The target is a DUF59 domain-containing protein from Nitrososphaerota: MDKEKVLDQIWENLSYVIDPEVGVSILDLNLVQKLELSDDGTVNIEVRMTTPACPAMLAYQLANDVVEALKKVPEVKKINFKLLDHYMADQINEAIKESLEEKPA

The starting binder is a nanobody (VHH), numbered sequentially along its chain rather than by an antibody scheme: QVQLAETGGGLVQPGGARTLSCAASESIASMIIMGWYRQAPGKPRELVAEILRTGATMYGDSLKGRFTISRDNAANTVNLQMNNLAPEDTALYYCNAHLRSRGELSVYWGQGTQVTVSS

A model of the two together, with the target as the first chain:
Amino acid sequence: MDKEKVLDQIWENLSYVIDPEVGVSILDLNLVQKLELSDDGTVNIEVRMTTPACPAMLAYQLANDVVEALKKVPEVKKINFKLLDHYMADQINEAIKESLEEKPA
Amino acid sequence: QVQLAETGGGLVQPGGARTLSCAASESIASMIIMGWYRQAPGKPRELVAEILRTGATMYGDSLKGRFTISRDNAANTVNLQMNNLAPEDTALYYCNAHLRSRGELSVYWGQGTQVTVSS
């Protein structure tokens, strides 16, 4: 795969993900703390919250939107996602596992 | 479509208690998160409590210790026990539910139930 081209597509898709509490792109807020793409199509991504005490639903929504944005990239075969900086991060990371186990189209 | 119906509102004396109930038209066991929110006139809607499908709960900062969210799977309701009510708790209380289907999150809101705490 052409990793530079695939990474450009990943970053473009992530640019449309909106922090639901602040209302702006997660890229403008610099919330993506780690993004790695392996040759086998595995993505490792870590995203932080701006507000650790925000409703857990907003944190889950953000996590789901990130995962779904990555699934739209055909070369992405597996996603390892971790949410940071939320009081319920452990529970949200557990809850998103179902979405991570779904195959990208 | 998920429909949510709140009950249990009304007039309450200061220091009183009240249980709100949210009945859902679909199984609450399938909801990722359900919650209670409130909105007083002229103020933004604020979180009161959430319960995740796992049973984990989260509460609004100023409400810790007075309010308890719980699920009743047999009745298919999410309940909010409110204790030691004060005039500042006067608001329209809304239930919501979040369902994930094929990667999409859908949010459903009830019409709300009014709780009025008076002297």

The site is largely helical. One stretch of the target presents A56, M57, Y60, Q61 and N64, preceded by loop residues A53 and P55. Another presents Q91, E98 and S99, with H86, M88 and E102 in neighbouring loops. The nanobody meets the first stretch with CDR1, much of CDR3, framework L47 and CDR2 residue E50. The rest of CDR2 lies mainly against the second, and R100 of CDR3 spans both. All structures and outcomes here are computed, with no affinity measurement behind them.

The first variant, I33Y+L105I, is predicted to be very harmful. In the starting design, which serves as the current lead, CDR1 residue I33 rests on target A56 and M57, while L105 of CDR3 lies along target Y60, Q61 and N64. The variant has no reliable pose. Tyrosine may be too large for the first spot, or a β-branched isoleucine may fit the second poorly, but the two effects cannot be separated.

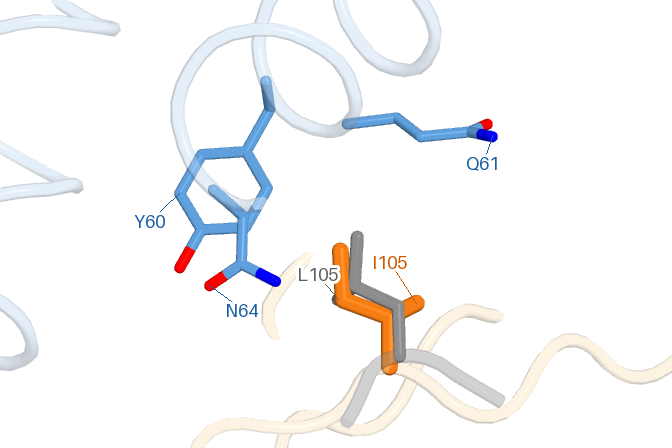
L105I by target Y60, Q61 and N64, overlaid on the earlier pose, with the old side chain gray, the new one orange and target residues blue. Only one of the repeated predictions is pictured each time, with dashes for its possible hydrogen bonds; the discussion ignores those that don't recur across predictions.

M58L, in CDR2, is predicted to be harmful. The methionine sits among target A53, H86 and M88, and with leucine the complex is no longer modelled with confidence. Both are hydrophobic, so the difference probably lies in shape: a flexible, unbranched chain can settle where a forked one cannot.

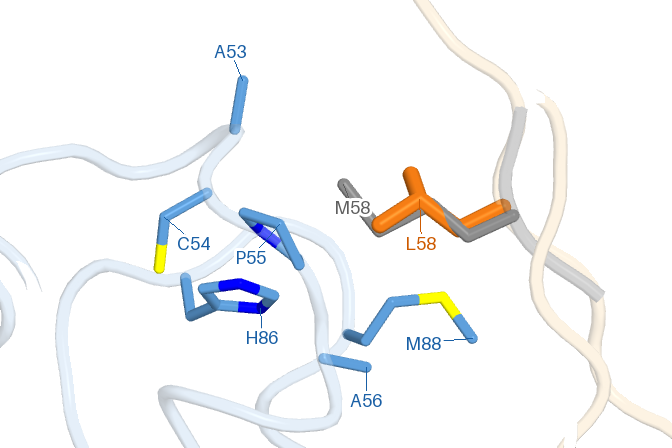
M58L with target A53, C54, P55, A56, H86 and M88.

The prediction for R53F is that it does harm. This CDR2 arginine forms a salt bridge with target E98, which phenylalanine cannot replace. The placement becomes uncertain, suggesting that the charge pair helps locate the loop.

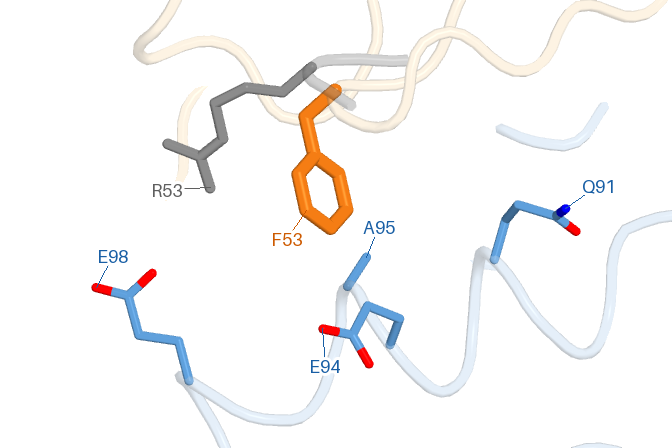
R53F with target Q91, E94, A95 and E98.

I33Y+G103L is predicted to be severely harmful, and no dependable pose emerges. Besides replacing the isoleucine on target A56 and M57, it alters a CDR3 glycine whose backbone hydrogen-bonds to target N64. Leucine could restrict that backbone. I33Y is shared with the first variant, which casts suspicion on it without isolating it.

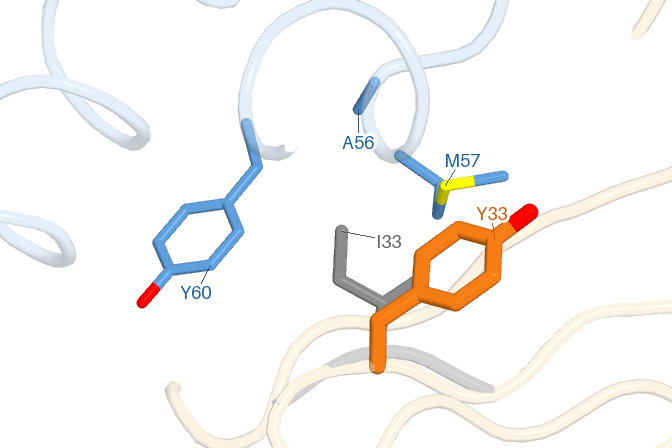
I33Y by target A56, M57 and Y60, overlaid on the earlier pose.

For R100Y+L105W, the predicted harm is large. Binder R100 leans on target Y60 and S99, hydrogen-bonds to N64 and S99, and pairs with E68 and E102, although it also lies near the like-charged K71. Tyrosine forfeits the salt bridges, and tryptophan brings much more bulk to the spot L105 occupies. Either could account for the loss of a credible pose.

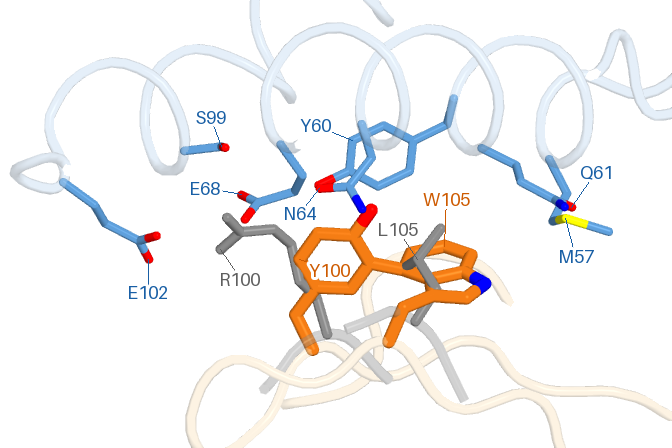
R100Y+L105W by target M57, Y60, Q61, N64, E68, S99 and E102, overlaid on the earlier pose.

T57N+L105F is predicted to be strongly harmful. T57 of CDR2 only grazes target M88, whereas L105 is well seated against target Y60, Q61 and N64. The ring at 105 is therefore the likelier cause, though that is an inference from a double mutant with no settled pose.

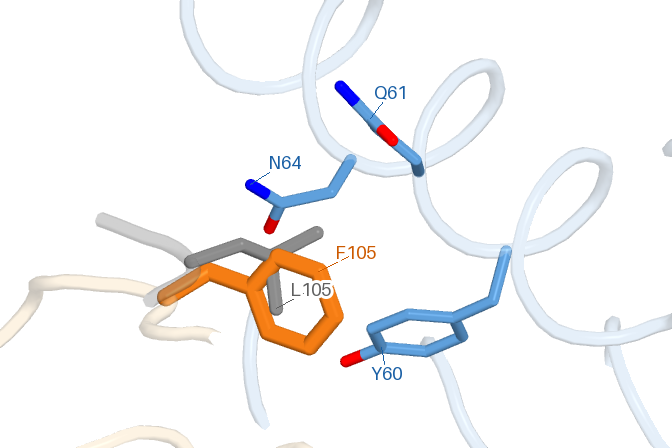
L105F with target Y60, Q61 and N64.

On its own, M58Y is predicted to be very harmful. The methionine's packing against target A53, H86 and M88 gives way to an uncertain placement. Taken with M58L, this suggests a recess that suits a slender chain, accepts a branch poorly and a rigid ring still less.

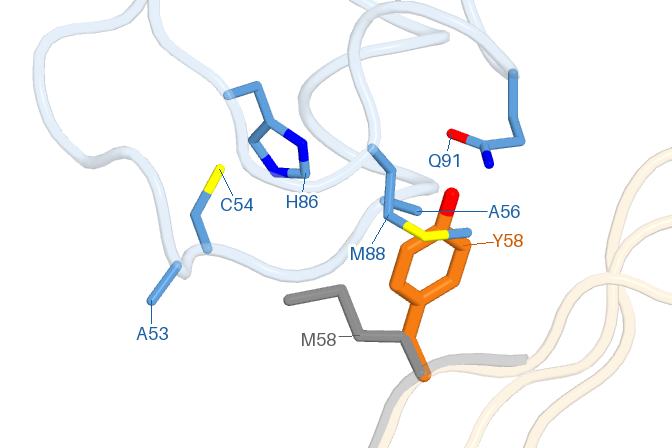
M58Y by target A53, C54, A56, H86, M88 and Q91, overlaid on the earlier pose.

H98L+L99Y, in CDR3, is predicted to be very helpful and becomes the current lead. Where the histidine touched only target M57, leucine also reaches Y60 and Q61. Position 99 makes no consistent target contact with either residue. Binder N96 and V107 now close onto M57 as well. Binder R100 exchanges its packing on target Y60 for a hydrogen bond, loses the E68 salt bridge and moves clear of K71. A more complete nonpolar cover for M57 plausibly explains the gain, but Y99 may contribute by shaping the loop, so the credit belongs to the pair.

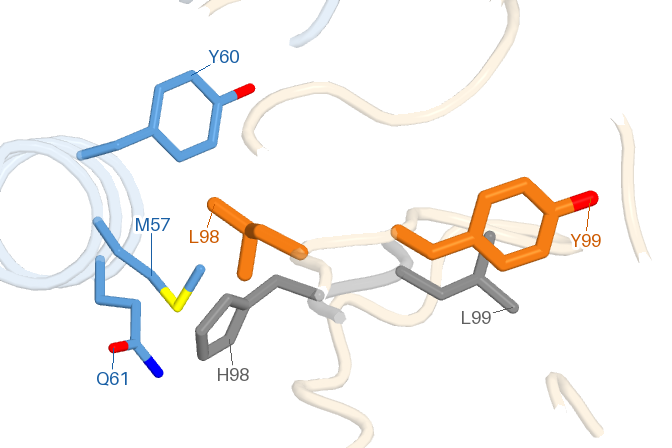
H98L+L99Y with target M57, Y60 and Q61.

Against this new lead, I33D is predicted to be severely harmful. The nanobody adopts a different pose, in which the aspartate merely brushes target N30 and R48. Burying a carboxylate against target A56 and M57, where the isoleucine sat, would be costly and probably drives the move.

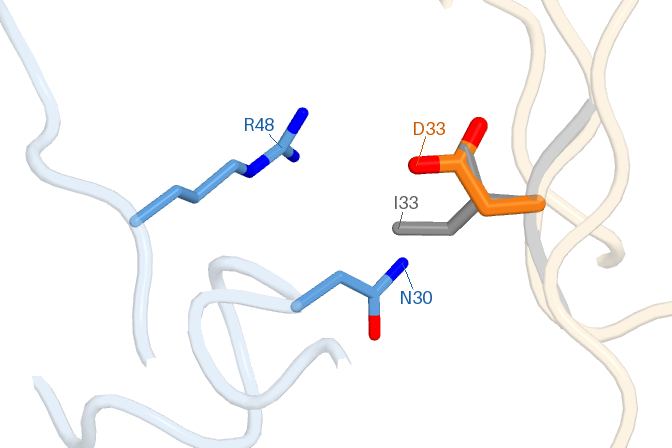
I33D with target N30 and R48, the old binder overlaid on the new pose.

T57Y+R100Q is predicted to be harmful. Tyrosine at 57 skims target M88 just as threonine did. Glutamine at 100 keeps the hydrogen bonds to target Y60 and N64 and makes one to S99. These contacts do not explain the decline, though removing a positive charge near the target's glutamates may matter.

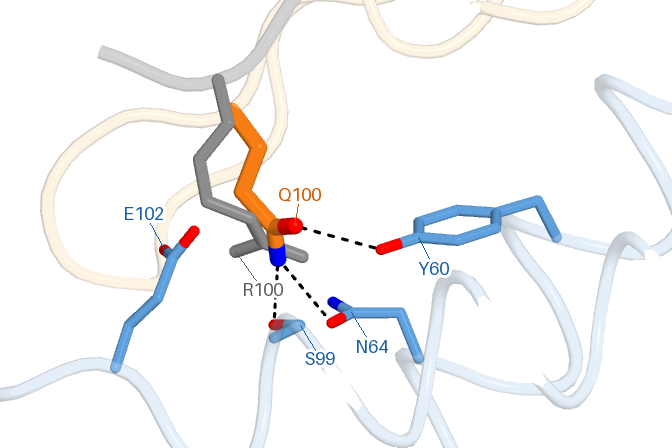
R100Q with target Y60, N64, S99 and E102.

With L52F, the change is predicted to be helpful, and it is carried into the current lead. The CDR2 leucine lay on target M88 and Q91. Phenylalanine keeps both and extends to A56 and I92, while binder T54 gains a hydrogen bond to Q91. The ring appears to fill spare hydrophobic space between the two stretches of the site.

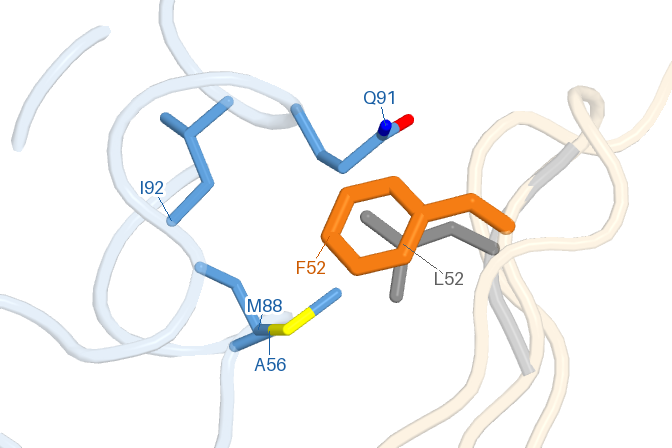
L52F with target A56, M88, Q91 and I92.

I32M, in CDR1, is predicted to be harmful. Either residue packs against target Y60, but with methionine, binder R100 loses its hydrogen bond to that tyrosine and approaches target K71. The more rigid isoleucine may better support the arrangement around Y60.

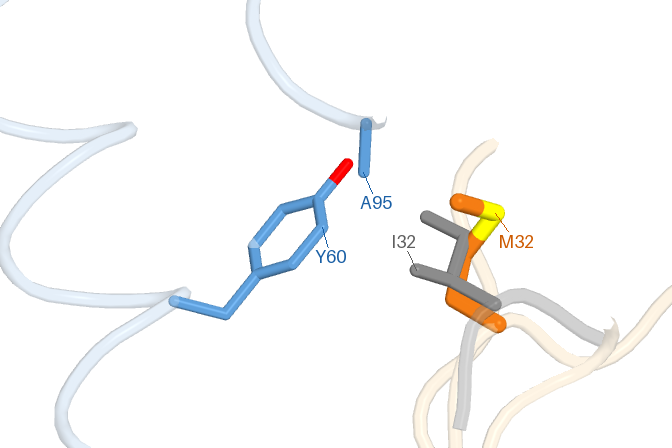
I32M with target Y60 and A95.

Combining T57A+L98F is predicted to be very harmful. Alanine remains marginal to target M88, while phenylalanine retains target M57 and Y60 and touches Q61. However, binder N96 leaves M57, and R100 reverts to packing on Y60, regaining the E68 salt bridge but losing the Y60 hydrogen bond and nearing K71. The ring may crowd its neighbours out of place, although T57A cannot be cleared.

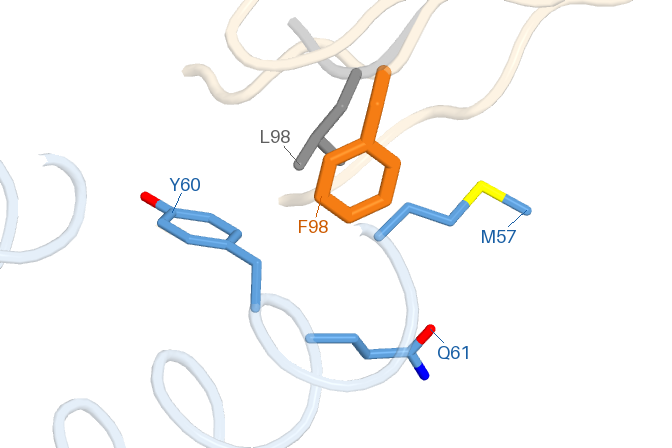
L98F with target M57, Y60 and Q61.

R53Q+L98R is predicted to be strongly harmful, leaving no trustworthy pose. It removes the salt bridge to target E98 and puts a charge where the binder's leucine covered target M57 and Y60. Both are plausible costs, and their shares are unknown.

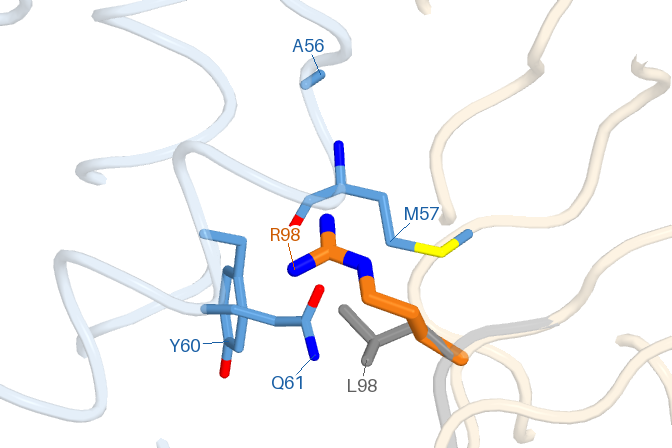
L98R by target A56, M57, Y60 and Q61, overlaid on the earlier pose.

Large harm is also predicted for L98K+Y99L. Position 99, which has no stable target contact, returns to its original leucine, and lysine replaces the leucine on target M57 and Y60. The pose is again unresolved. Since binder R53 is intact here, the result strengthens the inference that this patch rejects a positive charge, though losing Y99 may play a part.

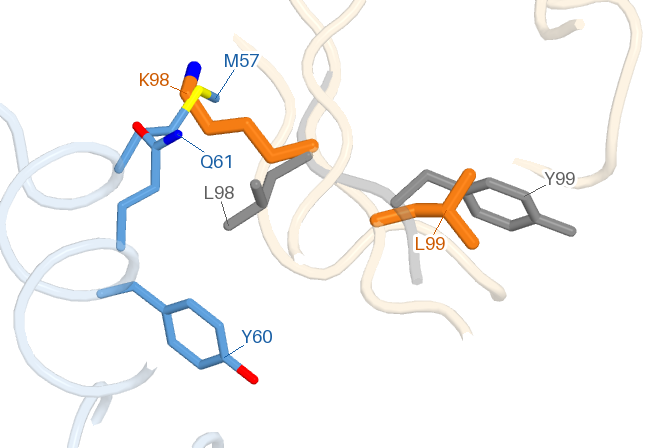
L98K+Y99L by target M57, Y60 and Q61, overlaid on the earlier pose.

V107W, in CDR3, is predicted to be harmful. Valine touches target M57, and tryptophan spreads further onto L58 and Q61. Yet binder R100 again loses its hydrogen bond to target Y60 and nears K71, so the added surface seems to come at the expense of the loop's fit.

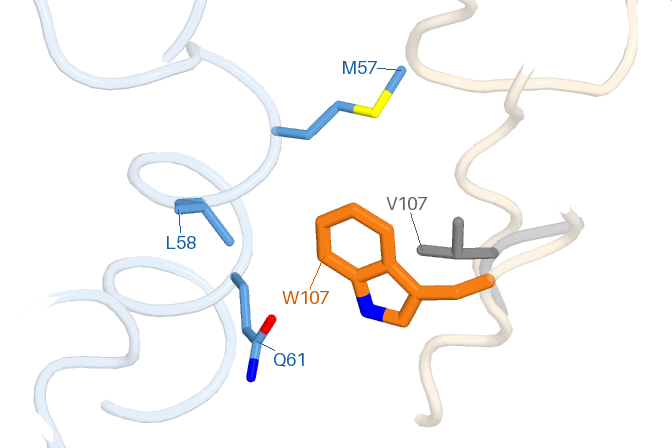
V107W with target M57, L58 and Q61.

The best design overall is L52F+H98L+L99Y, which has a confidently modelled interface and is predicted to be a large improvement on the start: QVQLAETGGGLVQPGGARTLSCAASESIASMIIMGWYRQAPGKPRELVAEIFRTGATMYGDSLKGRFTISRDNAANTVNLQMNNLAPEDTALYYCNALYRSRGELSVYWGQGTQVTVSS

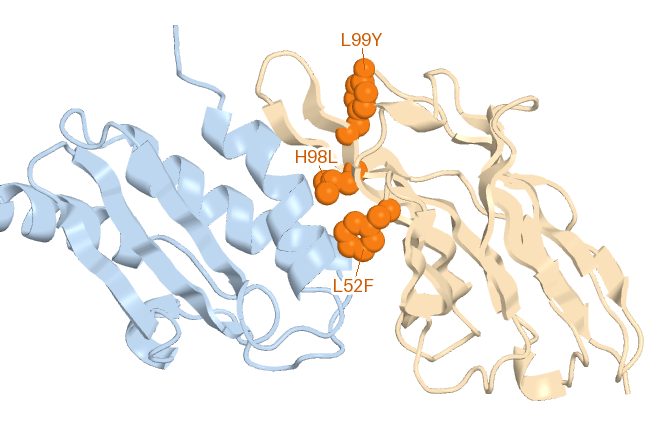
The final complex, with the target pale blue, the binder pale orange and the side chains that differ from the start as orange spheres.

The predictions favor a binder that covers target A56, M57 and Y60 with modestly sized aliphatic side chains: isoleucine at 32 and 33, leucine at 98 (tested alongside Y99) and 105, and valine at 107. They favor phenylalanine at 52, reaching target M88 and I92, and flexible methionine at 58, beside target A53 and H86. Among polar contacts, they support R53 pairing with target E98, and R100 hydrogen-bonding to target Y60 and N64 while staying away from K71. Binder L47 on target P55, and E50 bonded to the backbone of target A56 and M57, persist but are untested. The changes to avoid are charge at 33 or 98, branching or a ring at 58, and bulky aromatics at 33, 98, 105 or 107, with the caution that much of this evidence comes from paired mutations. Extra contact is favored only where it leaves the neighbouring interactions well placed.